Changing side chains on a minibinder for a Treponema DUF2225 protein

A phenylalanine on one helix of the target offered its ring to several greasy side chains of the starting binder. The target was a DUF2225 domain-containing protein from Treponema, possibly a single domain of it, and the binder was a helical miniprotein of 64 residues. All structures and binding outcomes here were computed, and none was checked by experiment.

Target sequence: MYIKKKEEPQKAAKISFWSKDKKFICPVCNKEFEREELFQGRTSAGDLTDELHRLYVPTQRYGEVFPLIYSVGACPRCHLSLLWGDFQALKDDKKSIERLRNDEYNRKKAVEAIFPHYDVKRARNLLDGAAMYYLAILSYEKMDIGYSPTFKRAMLSVRLAWICNELERKIPGYHYDFVAQSFYKKALFFYGQTLVNETNGTEPVGNLGSYGPDVDFNYGYNGIIYMNAILEYKYGQTDDMNLRFKKFGENKRSIARIFGIGKSSKEKPGPLLNHARDLYDKLNKELHDANSIEADIEDDEDENGGEDS

Starting binder: MSKQEQLKKVLKEVVEKYGKITEKSAKMFIEVLSTTMFNDKSSSESLTEKELDEIYDKVLKLLK

This is the structural model for those sequences.
Amino acid sequence: MYIKKKEEPQKAAKISFWSKDKKFICPVCNKEFEREELFQGRTSAGDLTDELHRLYVPTQRYGEVFPLIYSVGACPRCHLSLLWGDFQALKDDKKSIERLRNDEYNRKKAVEAIFPHYDVKRARNLLDGAAMYYLAILSYEKMDIGYSPTFKRAMLSVRLAWICNELERKIPGYHYDFVAQSFYKKALFFYGQTLVNETNGTEPVGNLGSYGPDVDFNYGYNGIIYMNAILEYKYGQTDDMNLRFKKFGENKRSIARIFGIGKSSKEKPGPLLNHARDLYDKLNKELHDANSIEADIEDDEDENGGEDS
Amino acid sequence: MSKQEQLKKVLKEVVEKYGKITEKSAKMFIEVLSTTMFNDKSSSESLTEKELDEIYDKVLKLLK
């Protein structure tokens, strides 16, 4: 087994550090640990995808940098993994802590099955980041609704899918493309559930500090609406097309509100509006093509009953 | 259709897509599918370790 060969190429300068002024204590097992943070100025921003994912251009000095892998922390002993702000918030929640303590073996076994040889103690690489994201999804599953675990799992799942797409490009042949597709579907489920839970009041999201979906910008609640629509369009089921088109119609109406609310918003970025318009047009096309097929089948005589045109 | 039969069907499709699958890859597929197909609410409704072991054994038979 080759376990310690580490070749540090001098071409890639150091991109991260361990913050000494911010100590964390794991609320589950009391292990003290530090936060790994990305240095400022180590990235070159590139395109924003239609999933609101910020891509970064590799640079000669720093290579490829993936800022999103630094947004979660993992306890080095029990592998409790959370968005950094939630470690402090959890410390007085005995019920959540007990569920998380009882799940230690399961989360370690589960994450190892997908991301073998991950390490939460070293300066994280892309695989370690993916593992920490899956650990976080498993961790939030055990947490009270007061932490907004439905939305956080939606966001963490889409980010894990993005990380797995990068893993597939870098190390093909380990099925990370399958993992990515699966977590897109999990993200779609949780984004949908997030909107249901907001509407019925069971798990509101109005008090969150950031709605992501990536780490470079906060797209607000409108970002959640958009993400639900784009994930349904790209990754939704195709077995029941009537249900699919019904959801497209609902999503089209939902993202249309983004145009009315945010056309001149001081906080709303132009890229969200542009992507929402593009998606609206795509949904219109899908619904129009479905009506054309239906009209061909039905001979289309019922709808030209002598109206004004 | 039971959870086990649904997983078996999808795993057959995975085997057809990727061909020969290692034992380690089979464990990965089982973990990913069990957490994304059957747990749409919470882990308390996830497959048990015993149920996962049974599905794993069935997948190994498919790889023969």
């Amino acid at each position: 087994m080759y376990i310690k060969k580490k070749e540090e190429p001098q071409k890639a300068a150091k991109i991260s550090f361990w913050s000494k002024d911010k100590k964390f204590i794991c609320p589950v097992c009391n292990k003290e640990f530090e936060r790994e943070e990305l240095f400022q100025g180590r990235t070159s921003a590139g395109d924003l995808t239609d999933e609101l994912h910020r891509l970064y251009v590799p640079t000669q000095r720093y290579g490829e940098v993936f800022p999103l892998i630094y947004s979660v922390g993992a306890c080095p002993r029990c592998h409790l993994s959370l968005l950094w702000g939630d470690f402090q918030a959890l410390k007085d929640d005995k019920k959540s802590i007990e569920r998380l303590r009882n799940d230690e073996y399961n989360r370690k076994k589960a994450v190892e099955a997908i991301f073998p040889h991950y390490d939460v103690k070293r300066a994280r690489n892309l695989l370690d980041g993916a593992a920490m994201y899956y650990l976080a999804i498993l961790s939030y599953e055990k947490m009270d609704i007061g932490y907004s675990p439905t939305f956080k799992r939606a966001m963490l799942s889409v980010r894990l899918a993005w990380i797995c797409n990068e893993l597939e490009r870098k190390i093909p042949g380990y099925h990370y493309d399958f993992v990515a597709q699966s977590f897109y579907k999990k993200a779609l489920f949780f984004y949908g559930q997030t909107l249901v839970n907001e509407t019925n009041g069971t798990e509101p999201v109005g008090n969150l500090g950031s709605y992501g979906p990536d780490v470079d910008f906060n797209y607000g609640y409108n970002g959640i609406i958009y993400m639900n629509a784009i994930l349904e369009y790209k990754y939704g089921q195709t077995d029941d097309m009537n249900l699919r088109f019904k959801k497209f119609g609902e999503n089209k109406r939902s993202i249309a509100r983004i145009f009315g609310i945010g056309k001149s918003s001081k906080e709303k970025p132009g890229p969200l509006l542009n992507h929402a318009r593009d998606l609206y047009d795509k949904l219109n096309k899908e619904l129009h093509d479905a009506n054309s097929i239906e009209a061909d089948i039905e001979d289309d005589e019922d709808e030209n009953g002598g109206e004004d045109s | 259709m039971s959870k086990q039969e649904q997983l078996k069907k999808v795993l057959k499709e995975v085997v057809e897509k990727y061909g020969k699958i290692t034992e380690k890859s089979a464990k990965m597929f089982i973990e990913v599918l069990s957490t994304t197909m059957f747990n749409d609410k919470s882990s308390s409704e996830s497959l048990t370790e015993k149920e996962l072991d049974e599905i794993y054994d069935k997948v190994l038979k498919l790889l023969k």

That ring was the target's Phe178, met by binder residues Val14, Phe29, Val32 and Leu33. The binder's second helix supplied most of the interface, stretching from the target's Pro116 past Ile114 and Tyr134 to Lys186. Each mutant was built on the best design so far, called the template, and compared with it.

The predicted affinity of the E31D+D40S mutant came out far behind that of the template. Binder Glu31 had lain against the target's Ala110, Ala113 and Ile114 and hydrogen-bonded to Tyr134, while loop residue Asp40 only grazed the target. The mutant could not be placed reliably. Aspartate, one carbon shorter, may not reach Tyr134, but the two changes were not tested apart.

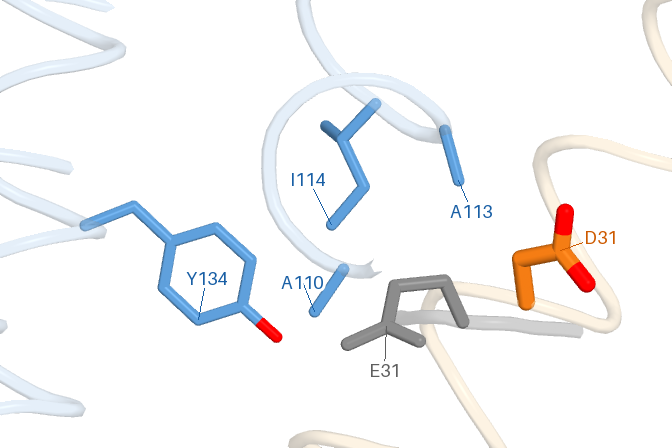
E31D beside target Ala110, Ala113, Ile114 and Tyr134, with the old side chain gray, the new one orange and target residues blue. These views use one predicted model apiece and draw its polar contacts as dashes; the text goes by what most predictions agree on, which may be fewer bonds.

K24R+E31Q was predicted to stabilize the complex. On the binder's second helix, Arg24 kept the lysine's contact with target Pro116 and added a hydrogen bond to the backbone of Glu112. Gln31 preserved the glutamate's contacts, and binder Thr35 now also bonded to Tyr134. A neutral amide may suit this largely nonpolar patch better than a charge, though either change could have supplied the gain. Both entered the template.

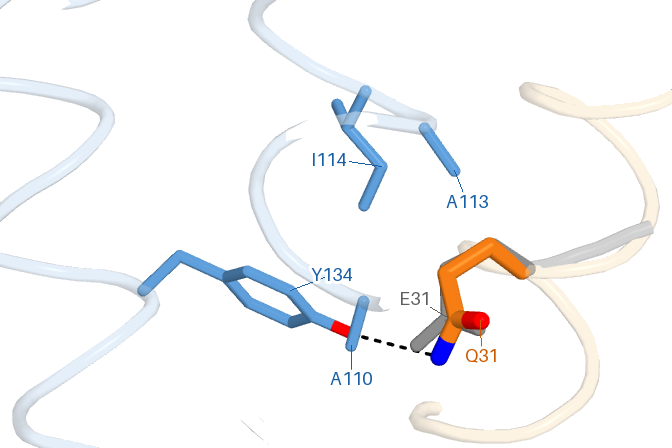
E31Q with target Ala110, Ala113, Ile114 and Tyr134.

Carrying F29T+Q31W, the binder was expected to interact far more weakly than the template. Its Phe29 had rested on the target's His175 and Phe178, and Gln31 had bonded to Tyr134. No trustworthy pose emerged. Threonine offers much less surface than an aromatic ring, and tryptophan could crowd the space beside Ala110 and Ala113, so either might have been responsible.

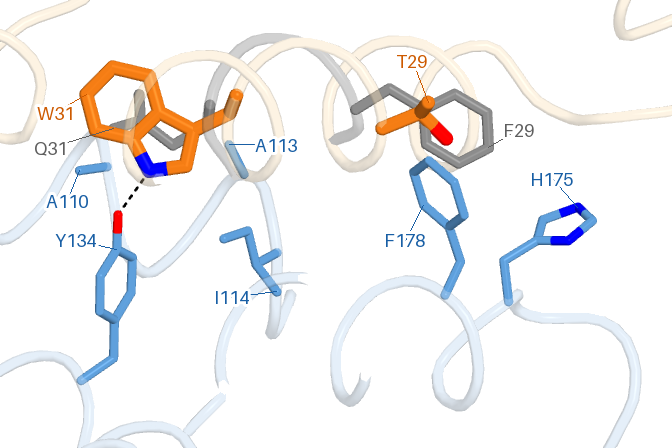
Q31W and F29T with target Ala110, Ala113, Ile114, Tyr134, His175 and Phe178.

Against the template, K27R+E49F was predicted to bind better. Binder position 27 only brushed target Ala113, as lysine or arginine. On the third helix, Glu49 gave up a salt bridge to target Lys109, and Phe49 found no lasting partner. The pose shifted: binder Thr35, Asn39 and Lys41 gained backbone hydrogen bonds to target Lys186, while Val14, Tyr18 and Arg24 lost packing. The benefit may have come from this repositioning, and the salt bridge appeared dispensable. Both changes were kept.

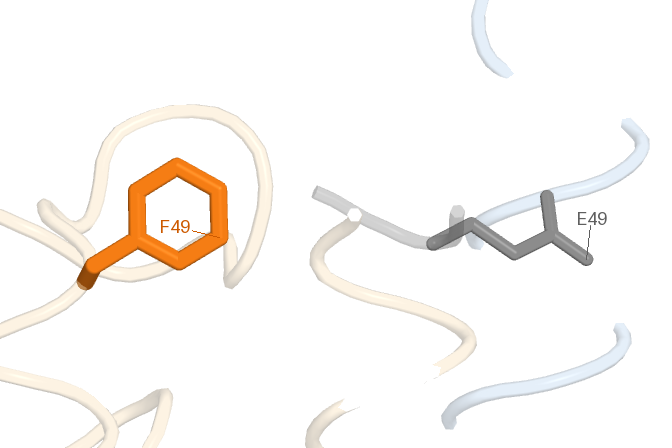
E49F, with the old binder laid onto the new pose and no target residue near enough to draw.

In computed affinity, the M28R mutant fell behind the template. Met28, on the binder's second helix, had nestled among target Ile114, His175, Tyr176 and Val179. Arginine hydrogen-bonded to the backbones of Ile114 and Tyr174, but no longer packed on His175 or Tyr176, and the binder moved. New hydrogen bonds probably could not repay the cost of putting a charge where a flexible, nonpolar side chain had fitted.

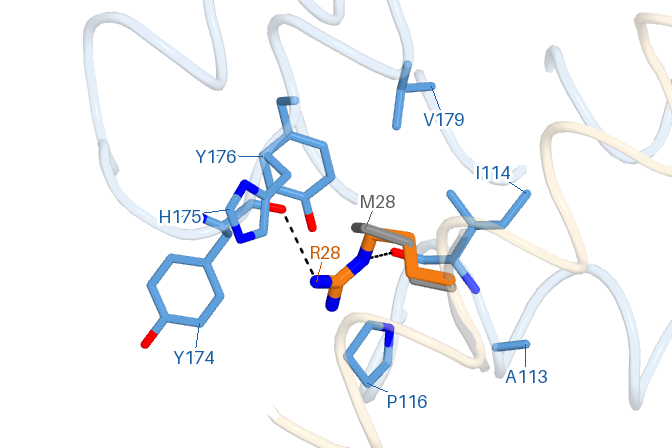
M28R with target Ile114, Tyr174, His175, Tyr176, Val179 and their neighbors.

The modelled effect of T35N was to destabilize the complex severely. Binder Thr35 had hydrogen-bonded to target Tyr134 and packed against both Tyr134 and Phe183. Asparagine still touched Tyr134 and kept the backbone bond to Lys186, but lost the Tyr134 hydrogen bond and the Phe183 contact. Other bonds to Lys186 went too. Threonine's pairing of a hydroxyl with a methyl seems well matched to this aromatic corner.

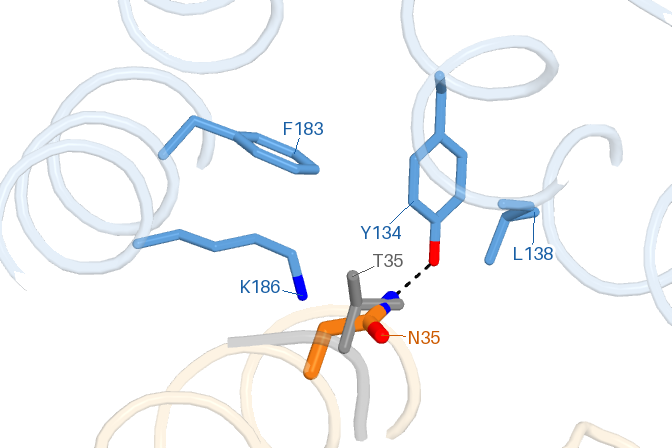
T35N with target Tyr134, Leu138, Phe183 and Lys186.

With F38Y, the binder formed a predicted interaction that roughly matched the template's. This binder loop residue bonded to target Lys186 through its backbone, which tyrosine did equally well. The added hydroxyl found no partner on the target, and Phe38 stayed.

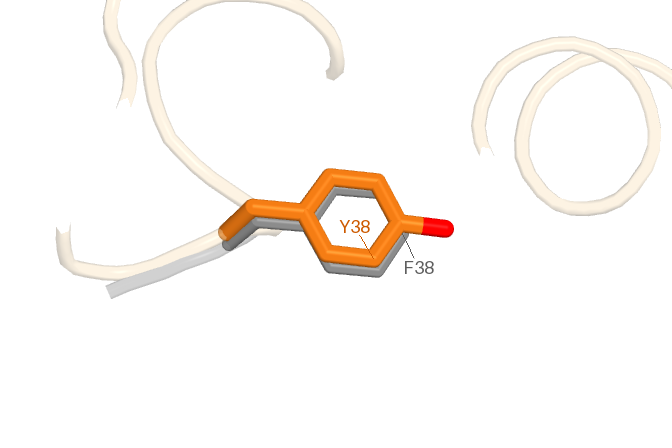
F38Y, with no target residue close enough to be drawn.

N39I was computed to bind worse than the template. In the same binder loop, Asn39 had touched target Phe189 and made a backbone hydrogen bond to Lys186. Isoleucine packed against both, but the pose shifted and that bond vanished, along with those from binder Phe38 and Lys41. A side chain branched near the backbone may have disfavored the loop shape that asparagine allowed.

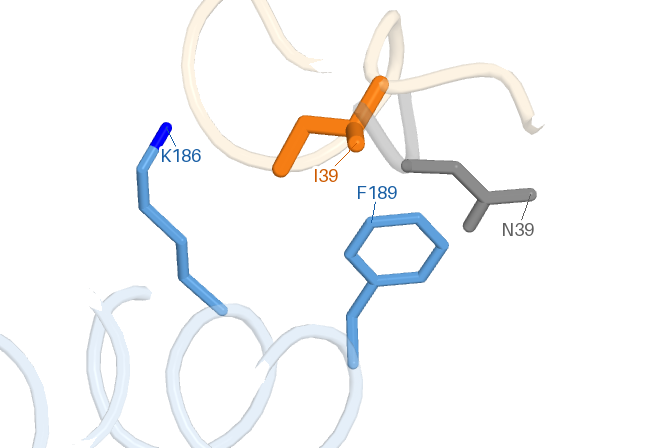
N39I with target Lys186 and Phe189.

The expected affinity of M28R+L62A came out far below the template's. Besides replacing Met28 again, this mutant shortened Leu62, which reached from the binder's third helix to target Phe178. The complex had no dependable pose. Since M28R alone had been less damaging, losing the leucine probably added to the harm.

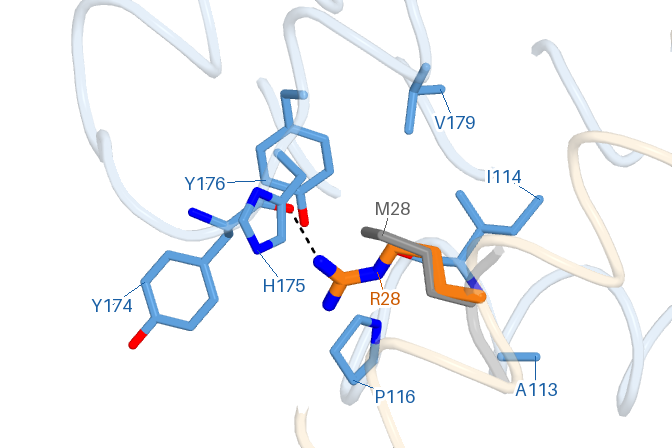
M28R with target Ala113, Ile114, Pro116, Tyr174, His175, Tyr176 and Val179.

S44A was predicted to leave the complex much less stable. Neither serine nor alanine at this binder loop position held a steady contact with the target. Elsewhere, binder Met28 lost target Tyr176, while Arg24 gained packing on Pro116 and Tyr174. These small differences do not explain so large a drop.

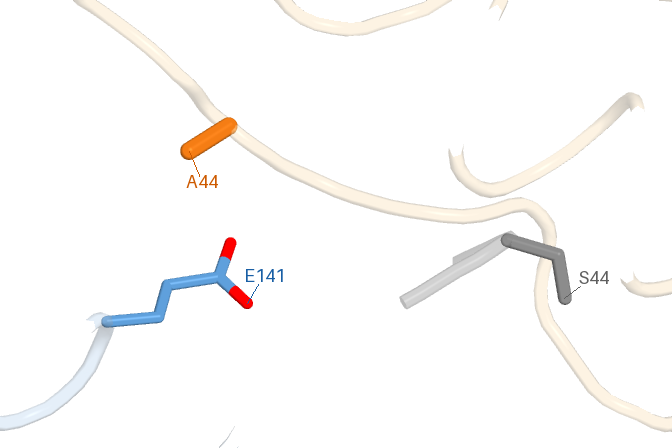
S44A near target Glu141, with the old binder laid onto the new pose.

Bearing S44D, the binder was modelled to interact about as strongly as the template. Aspartate only skimmed target Glu141 and Arg153. In a shifted pose, binder Glu45 gained a salt bridge to target Arg99, while Asn39 and Lys41 lost backbone bonds to Lys186. Taken with the alanine result, this hinted that the loop prefers a polar residue here, perhaps for its own shape. Ser44 was retained.

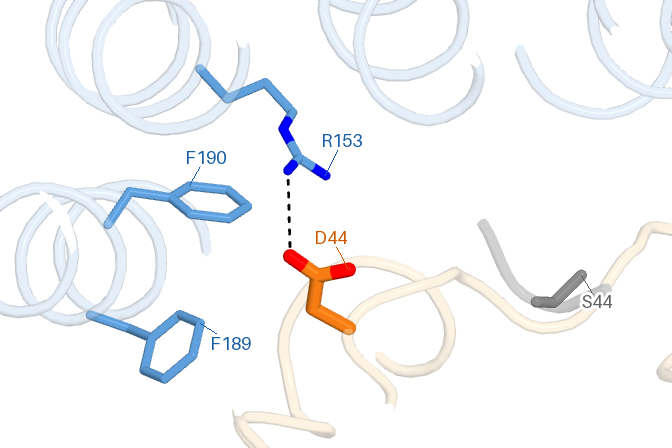
S44D with target Arg153, Phe189 and Phe190, the old binder laid onto the new pose.

Next to the template, R24W+V32A was predicted to bind far worse. Binder Arg24 had by now only a glancing contact with target Pro116, whereas Val32 sat mid-interface against Ile114, Phe178 and Val179. The mutant yielded no credible placement. Alanine would plausibly leave a hydrophobic gap, although the bulky tryptophan could also have contributed.

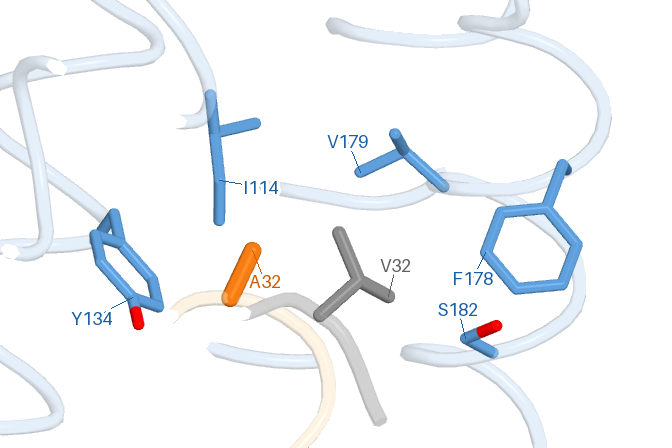
V32A with target Ile114, Tyr134, Phe178, Val179 and Ser182, the mutant laid onto the earlier design's pose.

For Y56K, predicted affinity came out ahead of the template. Position 56, on the binder's third helix, had no stable target contact before or after. Yet binder Gln4 gained a hydrogen bond to target Asn106 and packing on Lys109, and Arg27 settled against Ala113, while Phe38, Asn39 and Lys41 lost their backbone bonds to Lys186. The effect was presumably indirect, perhaps through the way the binder's helices sat together. Lys56 joined the template.

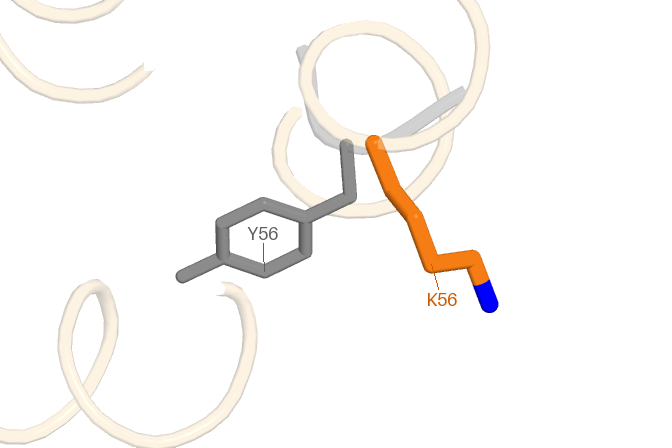
Y56K, with no target residue within drawing range.

R27Q+L62Y was computed to destabilize the complex greatly. Binder Gln27 scarcely reached target Ala113, where arginine had packed, while Tyr62 still met Phe178 as leucine had. The binder's Gln4 lost its hold on Asn106 and Lys109, and Ser25 lost a hydrogen bond to His175. A shorter side chain at 27 or a larger one at 62 could have unsettled the fit.

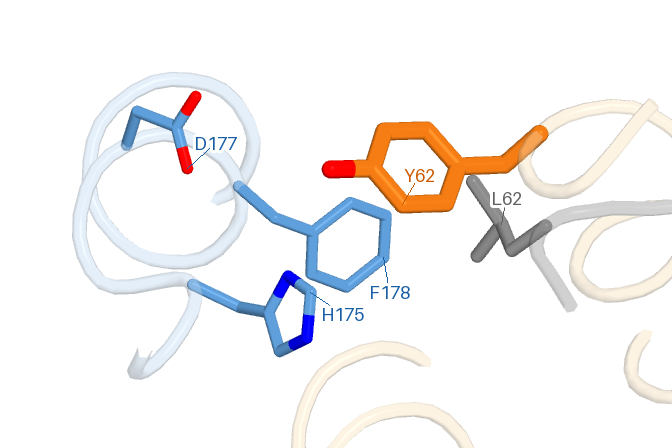
L62Y with target His175, Asp177 and Phe178.

Carrying M28R+S43E, the binder was predicted to hold the target far more weakly than the template did. Arg28 again traded packing for bonds to the target backbone. Binder loop residue Ser43 had hydrogen-bonded to target Glu141 through both backbone and side chain, but glutamate made no lasting contact, plausibly because like charges repel. The pose moved, and the contacts of binder Gln4 and Ser25 were lost. The blame could not be cleanly divided.

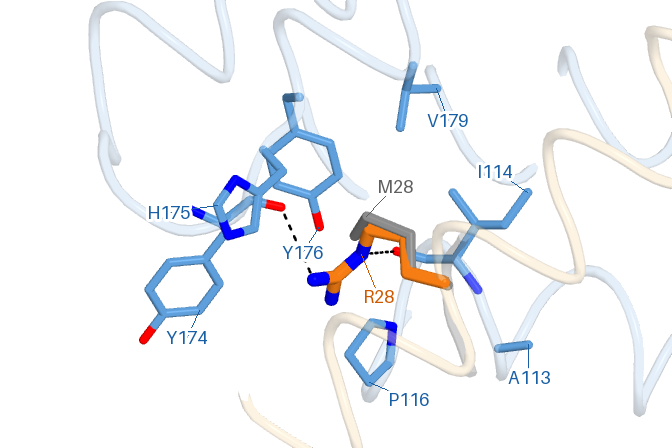
M28R with target Ile114, Tyr174, His175, Tyr176, Val179 and nearby residues.

The best design overall was therefore the Y56K mutant, which carried K24R+K27R+E31Q+E49F+Y56K. It was predicted to bind far better than the starting binder, with a confidently modelled interface.

Final binder: MSKQEQLKKVLKEVVEKYGKITERSARMFIQVLSTTMFNDKSSSESLTFKELDEIKDKVLKLLK

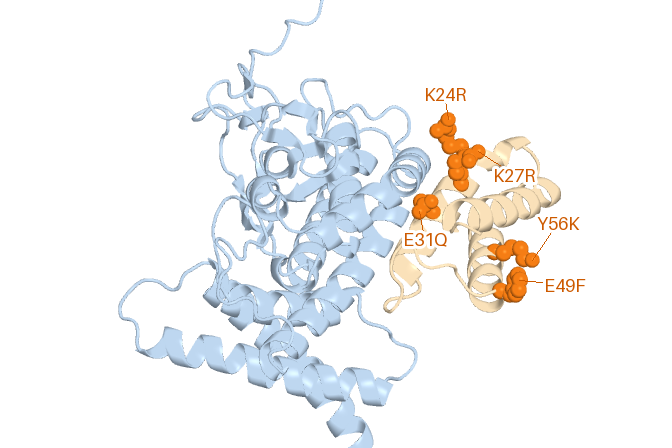
The whole final complex, with the target pale blue, the binder pale orange and side chains that differ from the start as orange spheres.

For this target, the predictions favored a helix with a nonpolar face against Ile114, His175, Phe178 and Val179. On the binder, that meant methionine at 28, phenylalanine at 29, valine at 32 and leucine at 33, supported by Leu62. Toward the target's Tyr134, they favored side chains that both pack and hydrogen-bond, namely Gln31 and Thr35, with Thr36 lying against Ser182, Phe183 and Lys186. At the rim, the favored binder set Gln4 by target Asn106, Ser25 by His175, Arg27 on Ala113, Asn39 on Phe189, and small polar serines at 43 and 44 by Glu141 and Lys142.

The predictions argued against arginine at binder position 28, asparagine at 35, isoleucine at 39 and alanine at 44. Less certainly, because these changes came in pairs, they disfavored shrinking 29 or 32, resizing 31 or 62, and placing an acid at 43. Extra hydrogen bonds did not ensure better predicted binding, and positions away from the interface, such as 56, were worth exploring once its central packing was in place.